# Tuning a nanobody against a Knr4/Smi1-like protein

The target is a Knr4/Smi1-like domain-containing protein from Bacillales, possibly just one domain of the full protein. The site combines helix surfaces, a short strand and nearby loops. The binder is a 113-residue nanobody.

Target sequence: MQSNQEVLTEARLQVFERIIGVQLPNHYRDFLLRYNGGYPKPYYFIISEGQGKGMVNIFYGIGGMYDNLDKKIDIFDDILNAGFLPIADDSGGNQICIGLTEKCFGNIYFGIHDEDTEDMDNMYFISENFKVFLENLYDDTEE

Starting nanobody: DVQLQASGGGSVQAGGSLRLSCVASQNLFSSAEVGWYRQVPGSQRERVALIVGKLEFYAGSVEGRFTISRDNAKNSIYLQMNNLKPEDSAVYYCRADDGGDYWGQGTQVTVSS

The two are predicted to dock like this:
Amino acid sequence: MQSNQEVLTEARLQVFERIIGVQLPNHYRDFLLRYNGGYPKPYYFIISEGQGKGMVNIFYGIGGMYDNLDKKIDIFDDILNAGFLPIADDSGGNQICIGLTEKCFGNIYFGIHDEDTEDMDNMYFISENFKVFLENLYDDTEE
Amino acid sequence: DVQLQASGGGSVQAGGSLRLSCVASQNLFSSAEVGWYRQVPGSQRERVALIVGKLEFYAGSVEGRFTISRDNAKNSIYLQMNNLKPEDSAVYYCRADDGGDYWGQGTQVTVSS
Repeated sequence: MQSNQEVLTEARLQVFERIIGVQLPNHYRDFLLRYNGGYPKPYYFIISEGQGKGMVNIFYGIGGMYDNLDKKIDIFDDILNAGFLPIADDSGGNQICIGLTEKCFGNIYFGIHDEDTEDMDNMYFISENFKVFLENLYDDTEE
Repeated sequence: DVQLQASGGGSVQAGGSLRLSCVASQNLFSSAEVGWYRQVPGSQRERVALIVGKLEFYAGSVEGRFTISRDNAKNSIYLQMNNLKPEDSAVYYCRADDGGDYWGQGTQVTVSS
């Protein structure tokens, strides 16, 4: 039965980075080594004034868990090819992503996966880095 | 130096509940990242639940059933485990990280069907 949440090693993380061809942003890298995904509480974030709030369902990990980064980069290869790594989803299958290109490195975006877009039209900037993104998660009762 | 003392383990039937406690010998938990891990003999230690600042993180295998909490006045952290399953059987370890890395000695949880 595949049920254990493995502790991620530096060596295994480097294998993933070689697969995607880039070293991950430091705050997100530290998150993977320490926590390796999981279900956050609280989980709401602000998309924008016009779009309102979003929610984090699960952060993906690396390893044998069901929601793993290796599977997600295969499913969302269009997002990865556009220079973003899907790192979590919401309850509707939309992706929370971290930027991998020089222009957006480490920035956090919310992407609506059902919309047909060229490049980054559906990517809403959320936070300047992963640490700030986590710090701004809030409880629904705070709104 | 600083010592973590885990307790609260025991034997329980499936569907039951247990509450684990971990007490630090010094004021450690108010500023530390804290959590619970578990290990079955022959397997790697796995993360169960963590508190990082105001955030809690849970493994999918325990989400909705387990709750981590911290009581700074008692210098303690807890793991409330509800609706226990045989696959939750393991040695449970508490951990704190304030720049140093501290582990408790473990407490055995055994869930019988």

Numbering runs sequentially along each chain, with no antibody scheme. The structures and binding effects here may be plausible, but all are computed and none is measured.

On the target, Phe31, Arg34, Tyr35 and Leu134 lie in helices, Gly38 to Lys41 and Phe59 in strands, and Gln5, Gly37, Pro42 and Leu137 in loops. Every mutation is in the nanobody, and each mutant is compared with the parent sequence, meaning the best design so far.

## CDR2 and the target's Tyr35

The first mutant has tyrosine in place of Leu50, valine in place of Glu56, and tryptophan in place of both Phe57 and Tyr58. Leu50 rests against the target's Tyr35, and Phe57 against its Phe31, Pro40, Phe59 and Leu134. Glu56 and Tyr58 form backbone hydrogen bonds with its Lys41 and Tyr39, respectively. Predicted binding is reduced, with no reliable placement on the target. Three enlarged side chains may be too much bulk, though none is tested separately here.

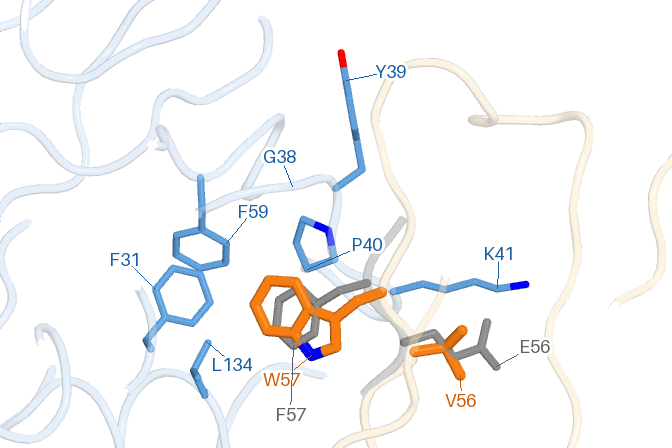
Tryptophan in place of Phe57 and valine in place of Glu56, overlaid on the parent's pose near target Phe31, Pro40 and Lys41, with old side chains gray, new ones orange and target residues blue. Dashes in these pictures mark polar contacts in a single prediction; the text follows the consensus of the predictions, so the two can differ.

Next is alanine in place of Val52, another residue touching the target's Tyr35. Predicted binding is essentially unchanged, so the parent stays. Alanine still reaches the ring, and the binder's Glu33 now leans on it too, which suggests that valine's extra methyl groups add little.

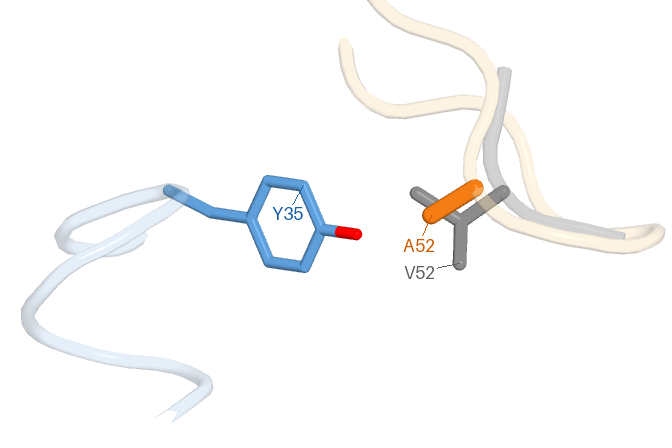
Alanine in place of Val52, beside target Tyr35.

Valine in place of Leu50 shortens a different contact with the same target tyrosine. This mutant is a better predicted binder and becomes the parent sequence. Val50 still touches Tyr35, so the contacts do not explain the gain.

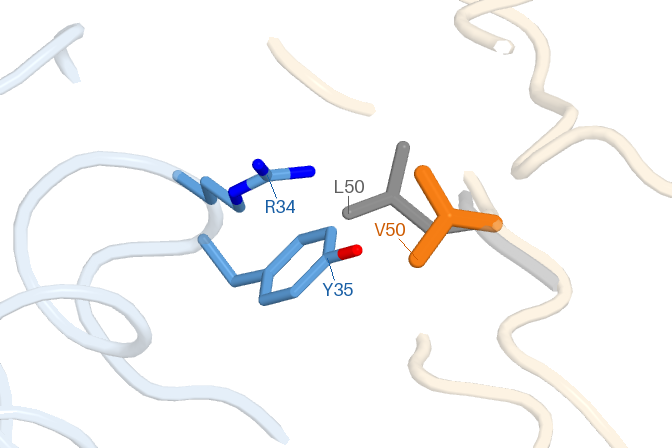
Valine in place of Leu50, beside target Arg34 and Tyr35.

## The target's Arg34 and the patch around Leu134

One mutant combines valine in place of Glu33, leucine in place of Phe57, glutamine in place of Tyr58 and serine in place of Ala59. Glu33, in CDR1, forms a salt bridge with the target's Arg34 and a hydrogen bond with its Tyr35. Phe57 and Tyr58 lie along the target strand, while Ala59 only grazes the target's Gln5 and Tyr39. Predicted binding is greatly reduced, and the binding mode becomes uncertain. Valine cannot make either of Glu33's polar interactions, which is one possible cause among several.

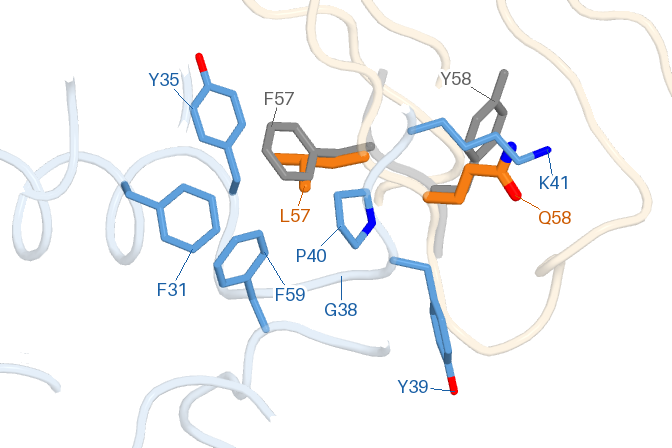
Leucine in place of Phe57 and glutamine in place of Tyr58, near target Phe31, Tyr39, Pro40 and Lys41.

Another pairs methionine in place of Leu55 with lysine in place of Asp97. Leu55 nestles against the target's Pro42, Leu134 and Leu137, and Asp97, in CDR3, forms another salt bridge with its Arg34. The result is a poorer predicted binder without a dependable pose. Lysine may repel the arginine, but methionine could share the blame.

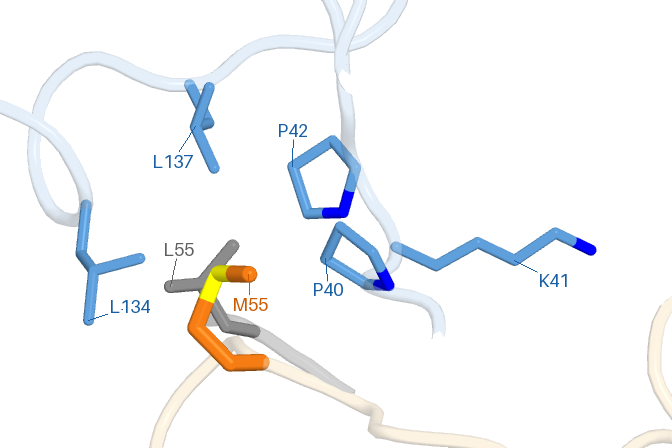
Methionine in place of Leu55, near target Pro42, Leu134 and Leu137.

Serine in place of Leu55 changes only the residue on that nonpolar target patch. Predicted binding is sharply reduced, and the complex is poorly defined. A small polar side chain probably leaves uncovered the surface that leucine buries.

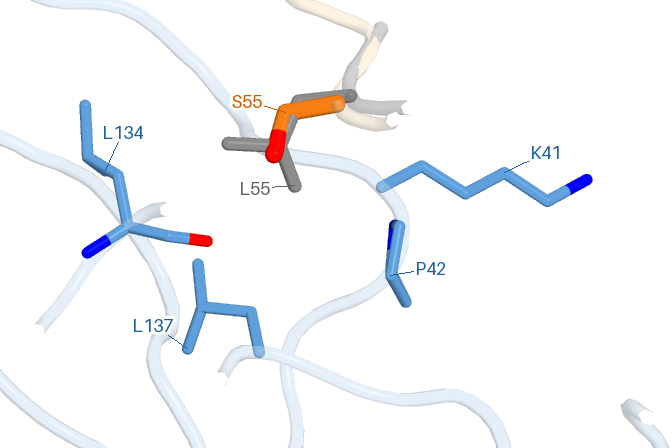
Serine in place of Leu55, near target Pro42, Leu134 and Leu137.

The next mutant carries asparagine in place of Glu33, isoleucine in place of Val52, glycine in place of Leu55 and phenylalanine in place of Tyr58. The old residues meet the target at Arg34, Tyr35, the Leu134 patch and the Tyr39 backbone, respectively. It is a much poorer predicted binder, with no settled position. Losing both a charge pair and the leucine side chain could account for that.

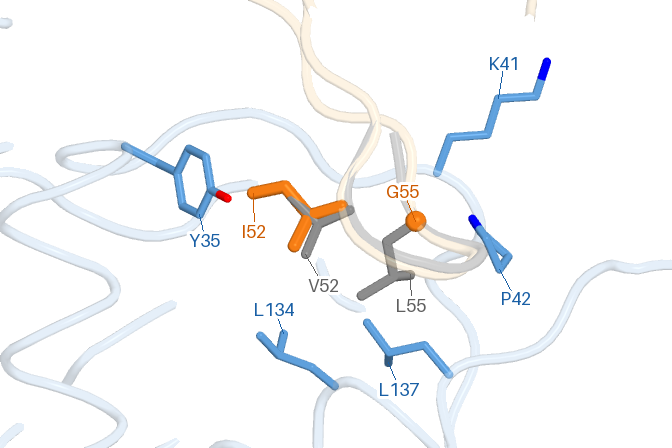
Glycine in place of Leu55 and isoleucine in place of Val52, overlaid on the parent's pose near target Tyr35, Pro42 and Leu134.

Aspartate in place of Leu55 puts a charge where leucine touches the target's proline and two leucines. Predicted binding is heavily reduced, and no trustworthy pose emerges. Aspartate is roughly leucine-shaped, so the likely problem is the cost of stripping water from a carboxylate against a greasy surface.

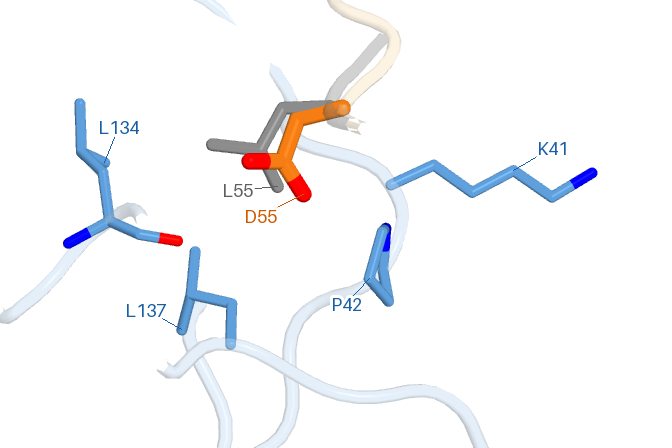
Aspartate in place of Leu55, overlaid on the parent's pose near target Pro42, Leu134 and Leu137.

Phenylalanine in place of Glu33 comes together with methionine in place of Leu55, altering the partners of the target's Arg34 and Leu134. This is a far poorer predicted binder whose placement is unclear. The missing salt bridge is a suspect, although methionine's effect is again not isolated.

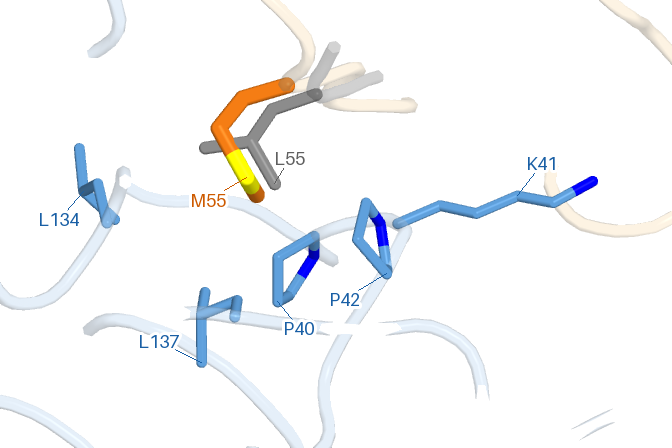
Methionine in place of Leu55, near target Pro40, Pro42, Leu134 and Leu137.

## Along the target strand

Here we have tyrosine in place of Glu56, arginine in place of both Phe57 and Tyr58, and glutamate in place of Asp97. The first three old residues run alongside the target's Tyr39 to Lys41, and Asp97 pairs with its Arg34. Predicted binding is strongly reduced, with no convincing arrangement of the chains. Arginine at 57 would bring a charge into a hydrophobic hollow, which may contribute.

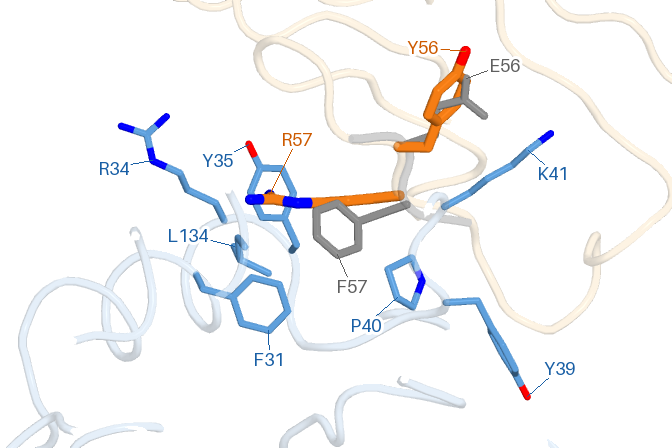
Arginine in place of Phe57 and tyrosine in place of Glu56, overlaid on the parent's pose near target Phe31, Pro40 and Lys41.

Methionine in place of Phe57, the occupant of the hollow by the target's Phe31, is combined with tyrosine in place of Asp97, a partner of its Arg34. Predicted binding is about unchanged, and the parent is kept. Met57 touches the target's Phe31, Gly38, Tyr39, Pro40 and Phe59, while Tyr97 lies against Arg34. The binder's Leu55 trades the target's Pro42 and Leu137 for Pro40. Apparently neither the ring at 57 nor the charge at 97 is indispensable, at least in this combination.

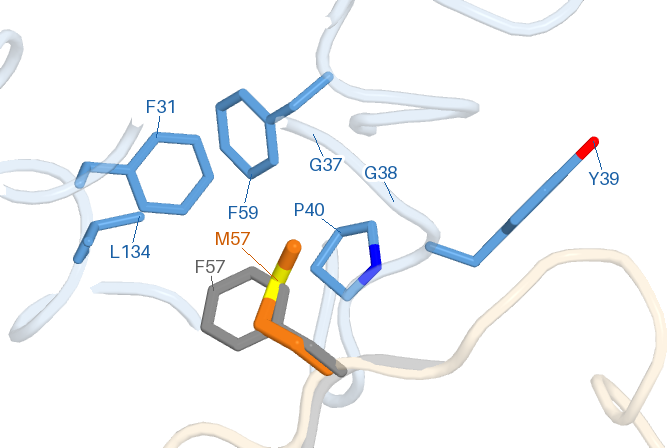
Methionine in place of Phe57, near target Phe31, Tyr39, Pro40 and Phe59.

Tryptophan in place of Phe57 is then tried alone, at the spot bounded by the target's Phe31, Pro40, Phe59 and Leu134. It gives a much poorer predicted binder with an unresolved pose. The double ring is probably too large for the hollow.

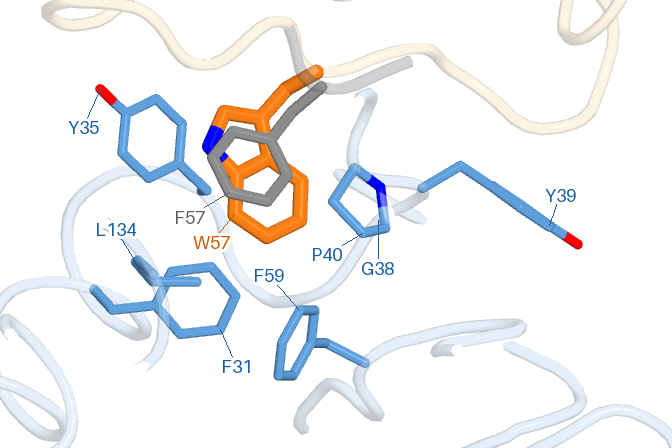
Tryptophan in place of Phe57, near target Phe31, Pro40, Phe59 and Leu134.

Phenylalanine in place of Leu55 offers an aromatic ring to the target's Pro42, Leu134 and Leu137. Predicted binding is reduced and the pose is doubtful, though the loss is smaller than with serine or aspartate. Nonpolar character seems to help here, with shape mattering as well.

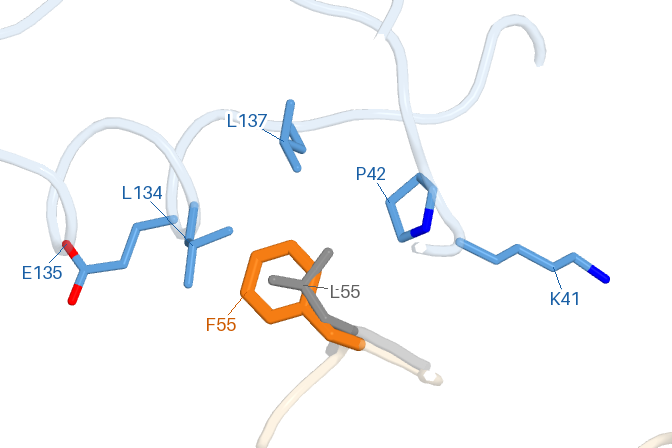
Phenylalanine in place of Leu55, near target Pro42, Leu134 and Leu137.

Isoleucine in place of Tyr58 changes a residue that bonds to the target's Tyr39 through its backbone. The mutant is a poorer predicted binder and cannot be placed with confidence. Isoleucine could make the same bond, so that contact does not explain the loss. Perhaps the ring helps to hold this segment in position.

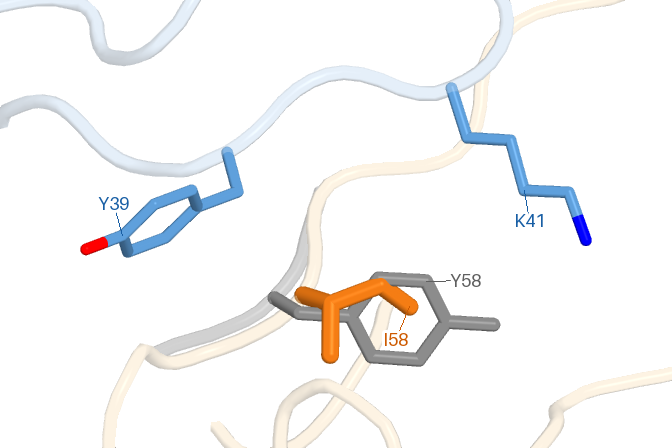
Isoleucine in place of Tyr58, beside target Tyr39 and Lys41.

Tyrosine in place of Lys54 is paired with arginine in place of Glu56. In this parent, Lys54 only brushes the target's Lys41 and Pro42, whereas Glu56 lies against Lys41 and bonds to its backbone. Predicted binding is greatly reduced, leaving the geometry uncertain. A positive charge beside the target lysine is a plausible cause, but the new tyrosine cannot be ruled out.

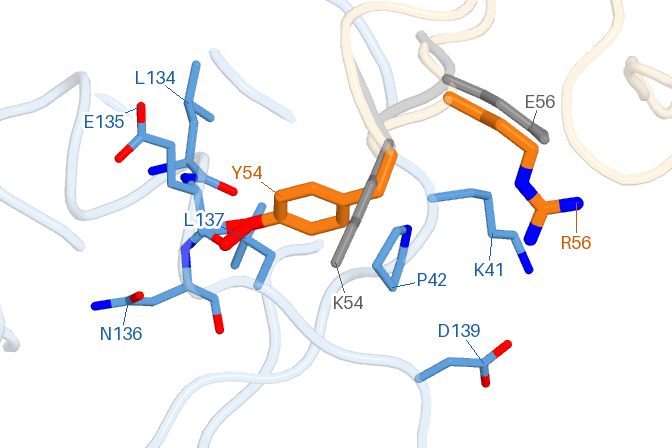
Arginine in place of Glu56 and tyrosine in place of Lys54, near target Lys41, Pro42 and Leu137.

Now take leucine in place of Phe57 with glycine in place of Ala59. Phe57 fills the hollow by the target's Phe31, and Ala59 skims its Gln5 and Tyr39. Predicted binding is greatly improved, making this the new parent sequence. Leu57 contacts the target's Phe31, Tyr35, Gly38 and Pro40, and Gly59 remains peripheral. The binder's Leu55 again shifts from the target's Pro42 and Leu137 to Pro40. Leucine may seat more comfortably, or glycine may relax the backbone. Leu57 also appears in an earlier mutant that fares far worse, so its companions evidently matter.

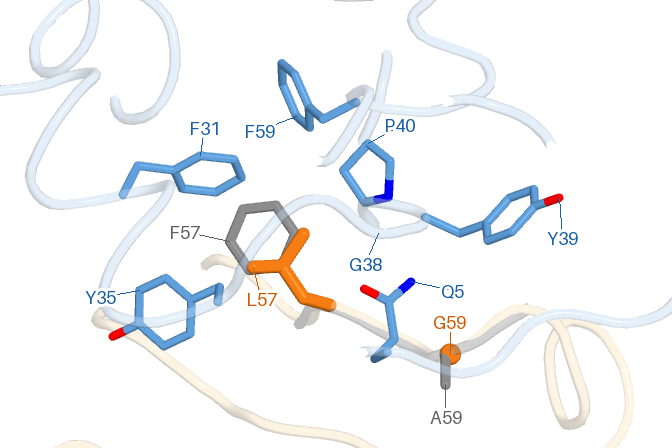
Leucine in place of Phe57 and glycine in place of Ala59, near target Gln5, Phe31, Tyr35, Tyr39 and Pro40.

## The flanks of the CDR2 strand, and CDR3

This mutant has phenylalanine in place of both Leu55 and Tyr58, glutamate in place of Gly59 and serine in place of Asp97. On the target, Leu55 touches Pro40 and Leu134, Tyr58 bonds to Tyr39, Gly59 grazes Gln5 and Tyr39, and Asp97 pairs with Arg34. Predicted binding is reduced. Phe55 keeps leucine's partners, Phe58 keeps the backbone bond and adds contact with the target's Lys41, and Glu59 stays marginal. Ser97 has no lasting contact. The vacated spot beside the arginine or the ring at 55 could be responsible.

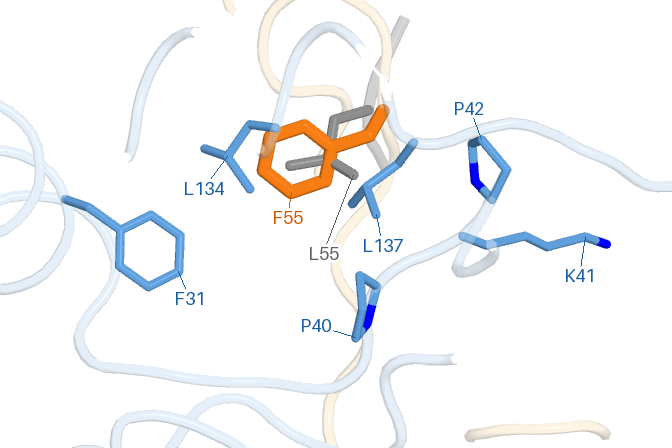
Phenylalanine in place of Leu55, near target Pro40, Pro42 and Leu134.

Another combination uses leucine in place of Val50, alanine in place of Val52, serine in place of Gly59 and arginine in place of Gly100. Both valines touch the target's Tyr35, Gly59 sits at the rim, and Gly100 has no stable contact. This is a better predicted binder, and it takes over as parent. Leu50 and Ala52 both meet Tyr35, as does the binder's Glu33. Ser59 just brushes the target's Tyr39, and Arg100 makes no persistent contact. Leucine may suit position 50 when its neighbor is smaller, but alanine alone is neutral in the starting design and no single mutation can take the credit.

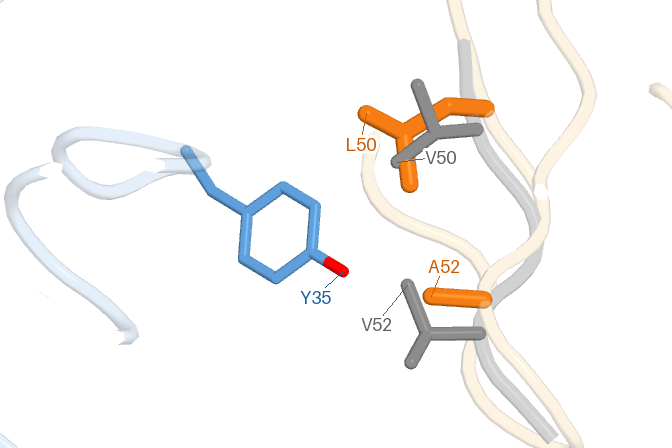
Leucine in place of Val50 and alanine in place of Val52, beside target Tyr35.

## The complete interface

That last mutant is the best overall, a far better predicted binder than the start, with a confidently modelled interface. Its net changes are Ala52, Leu57, Ser59 and Arg100.

Final nanobody: DVQLQASGGGSVQAGGSLRLSCVASQNLFSSAEVGWYRQVPGSQRERVALIAGKLELYSGSVEGRFTISRDNAKNSIYLQMNNLKPEDSAVYYCRADDGRDYWGQGTQVTVSS

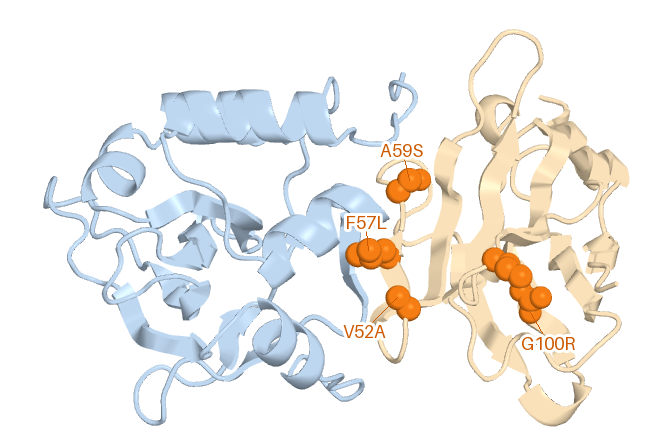
The final complex, with the target pale blue, the binder pale orange and side chains that differ from the start as orange spheres.

The predictions favor a binder whose CDR2 pairs with the target strand, through backbone bonds from Glu56 to the target's Lys41 and from Tyr58 to its Tyr39. Position 58 does better with tyrosine than isoleucine. The nonpolar surface calls for medium-sized aliphatic side chains: leucine at 55 against the target's Pro40 and Leu134, and leucine at 57 against its Phe31 and Pro40.

Around the target's Tyr35, the favored design has modest nonpolar residues at 50 and 52, with framework Arg47 bonding to the nearby target backbone. Glu33 and Asp97 both pair with the target's Arg34. Every mutant lacking Glu33 has much weaker predicted binding, though always alongside other mutations, while 97 tolerates tyrosine in one combination.

The clearest things to avoid are serine, aspartate or phenylalanine at 55 and tryptophan at 57. The predictions also argue, less directly, against positive charges at 56 and 97, which face the target's Lys41 and Arg34.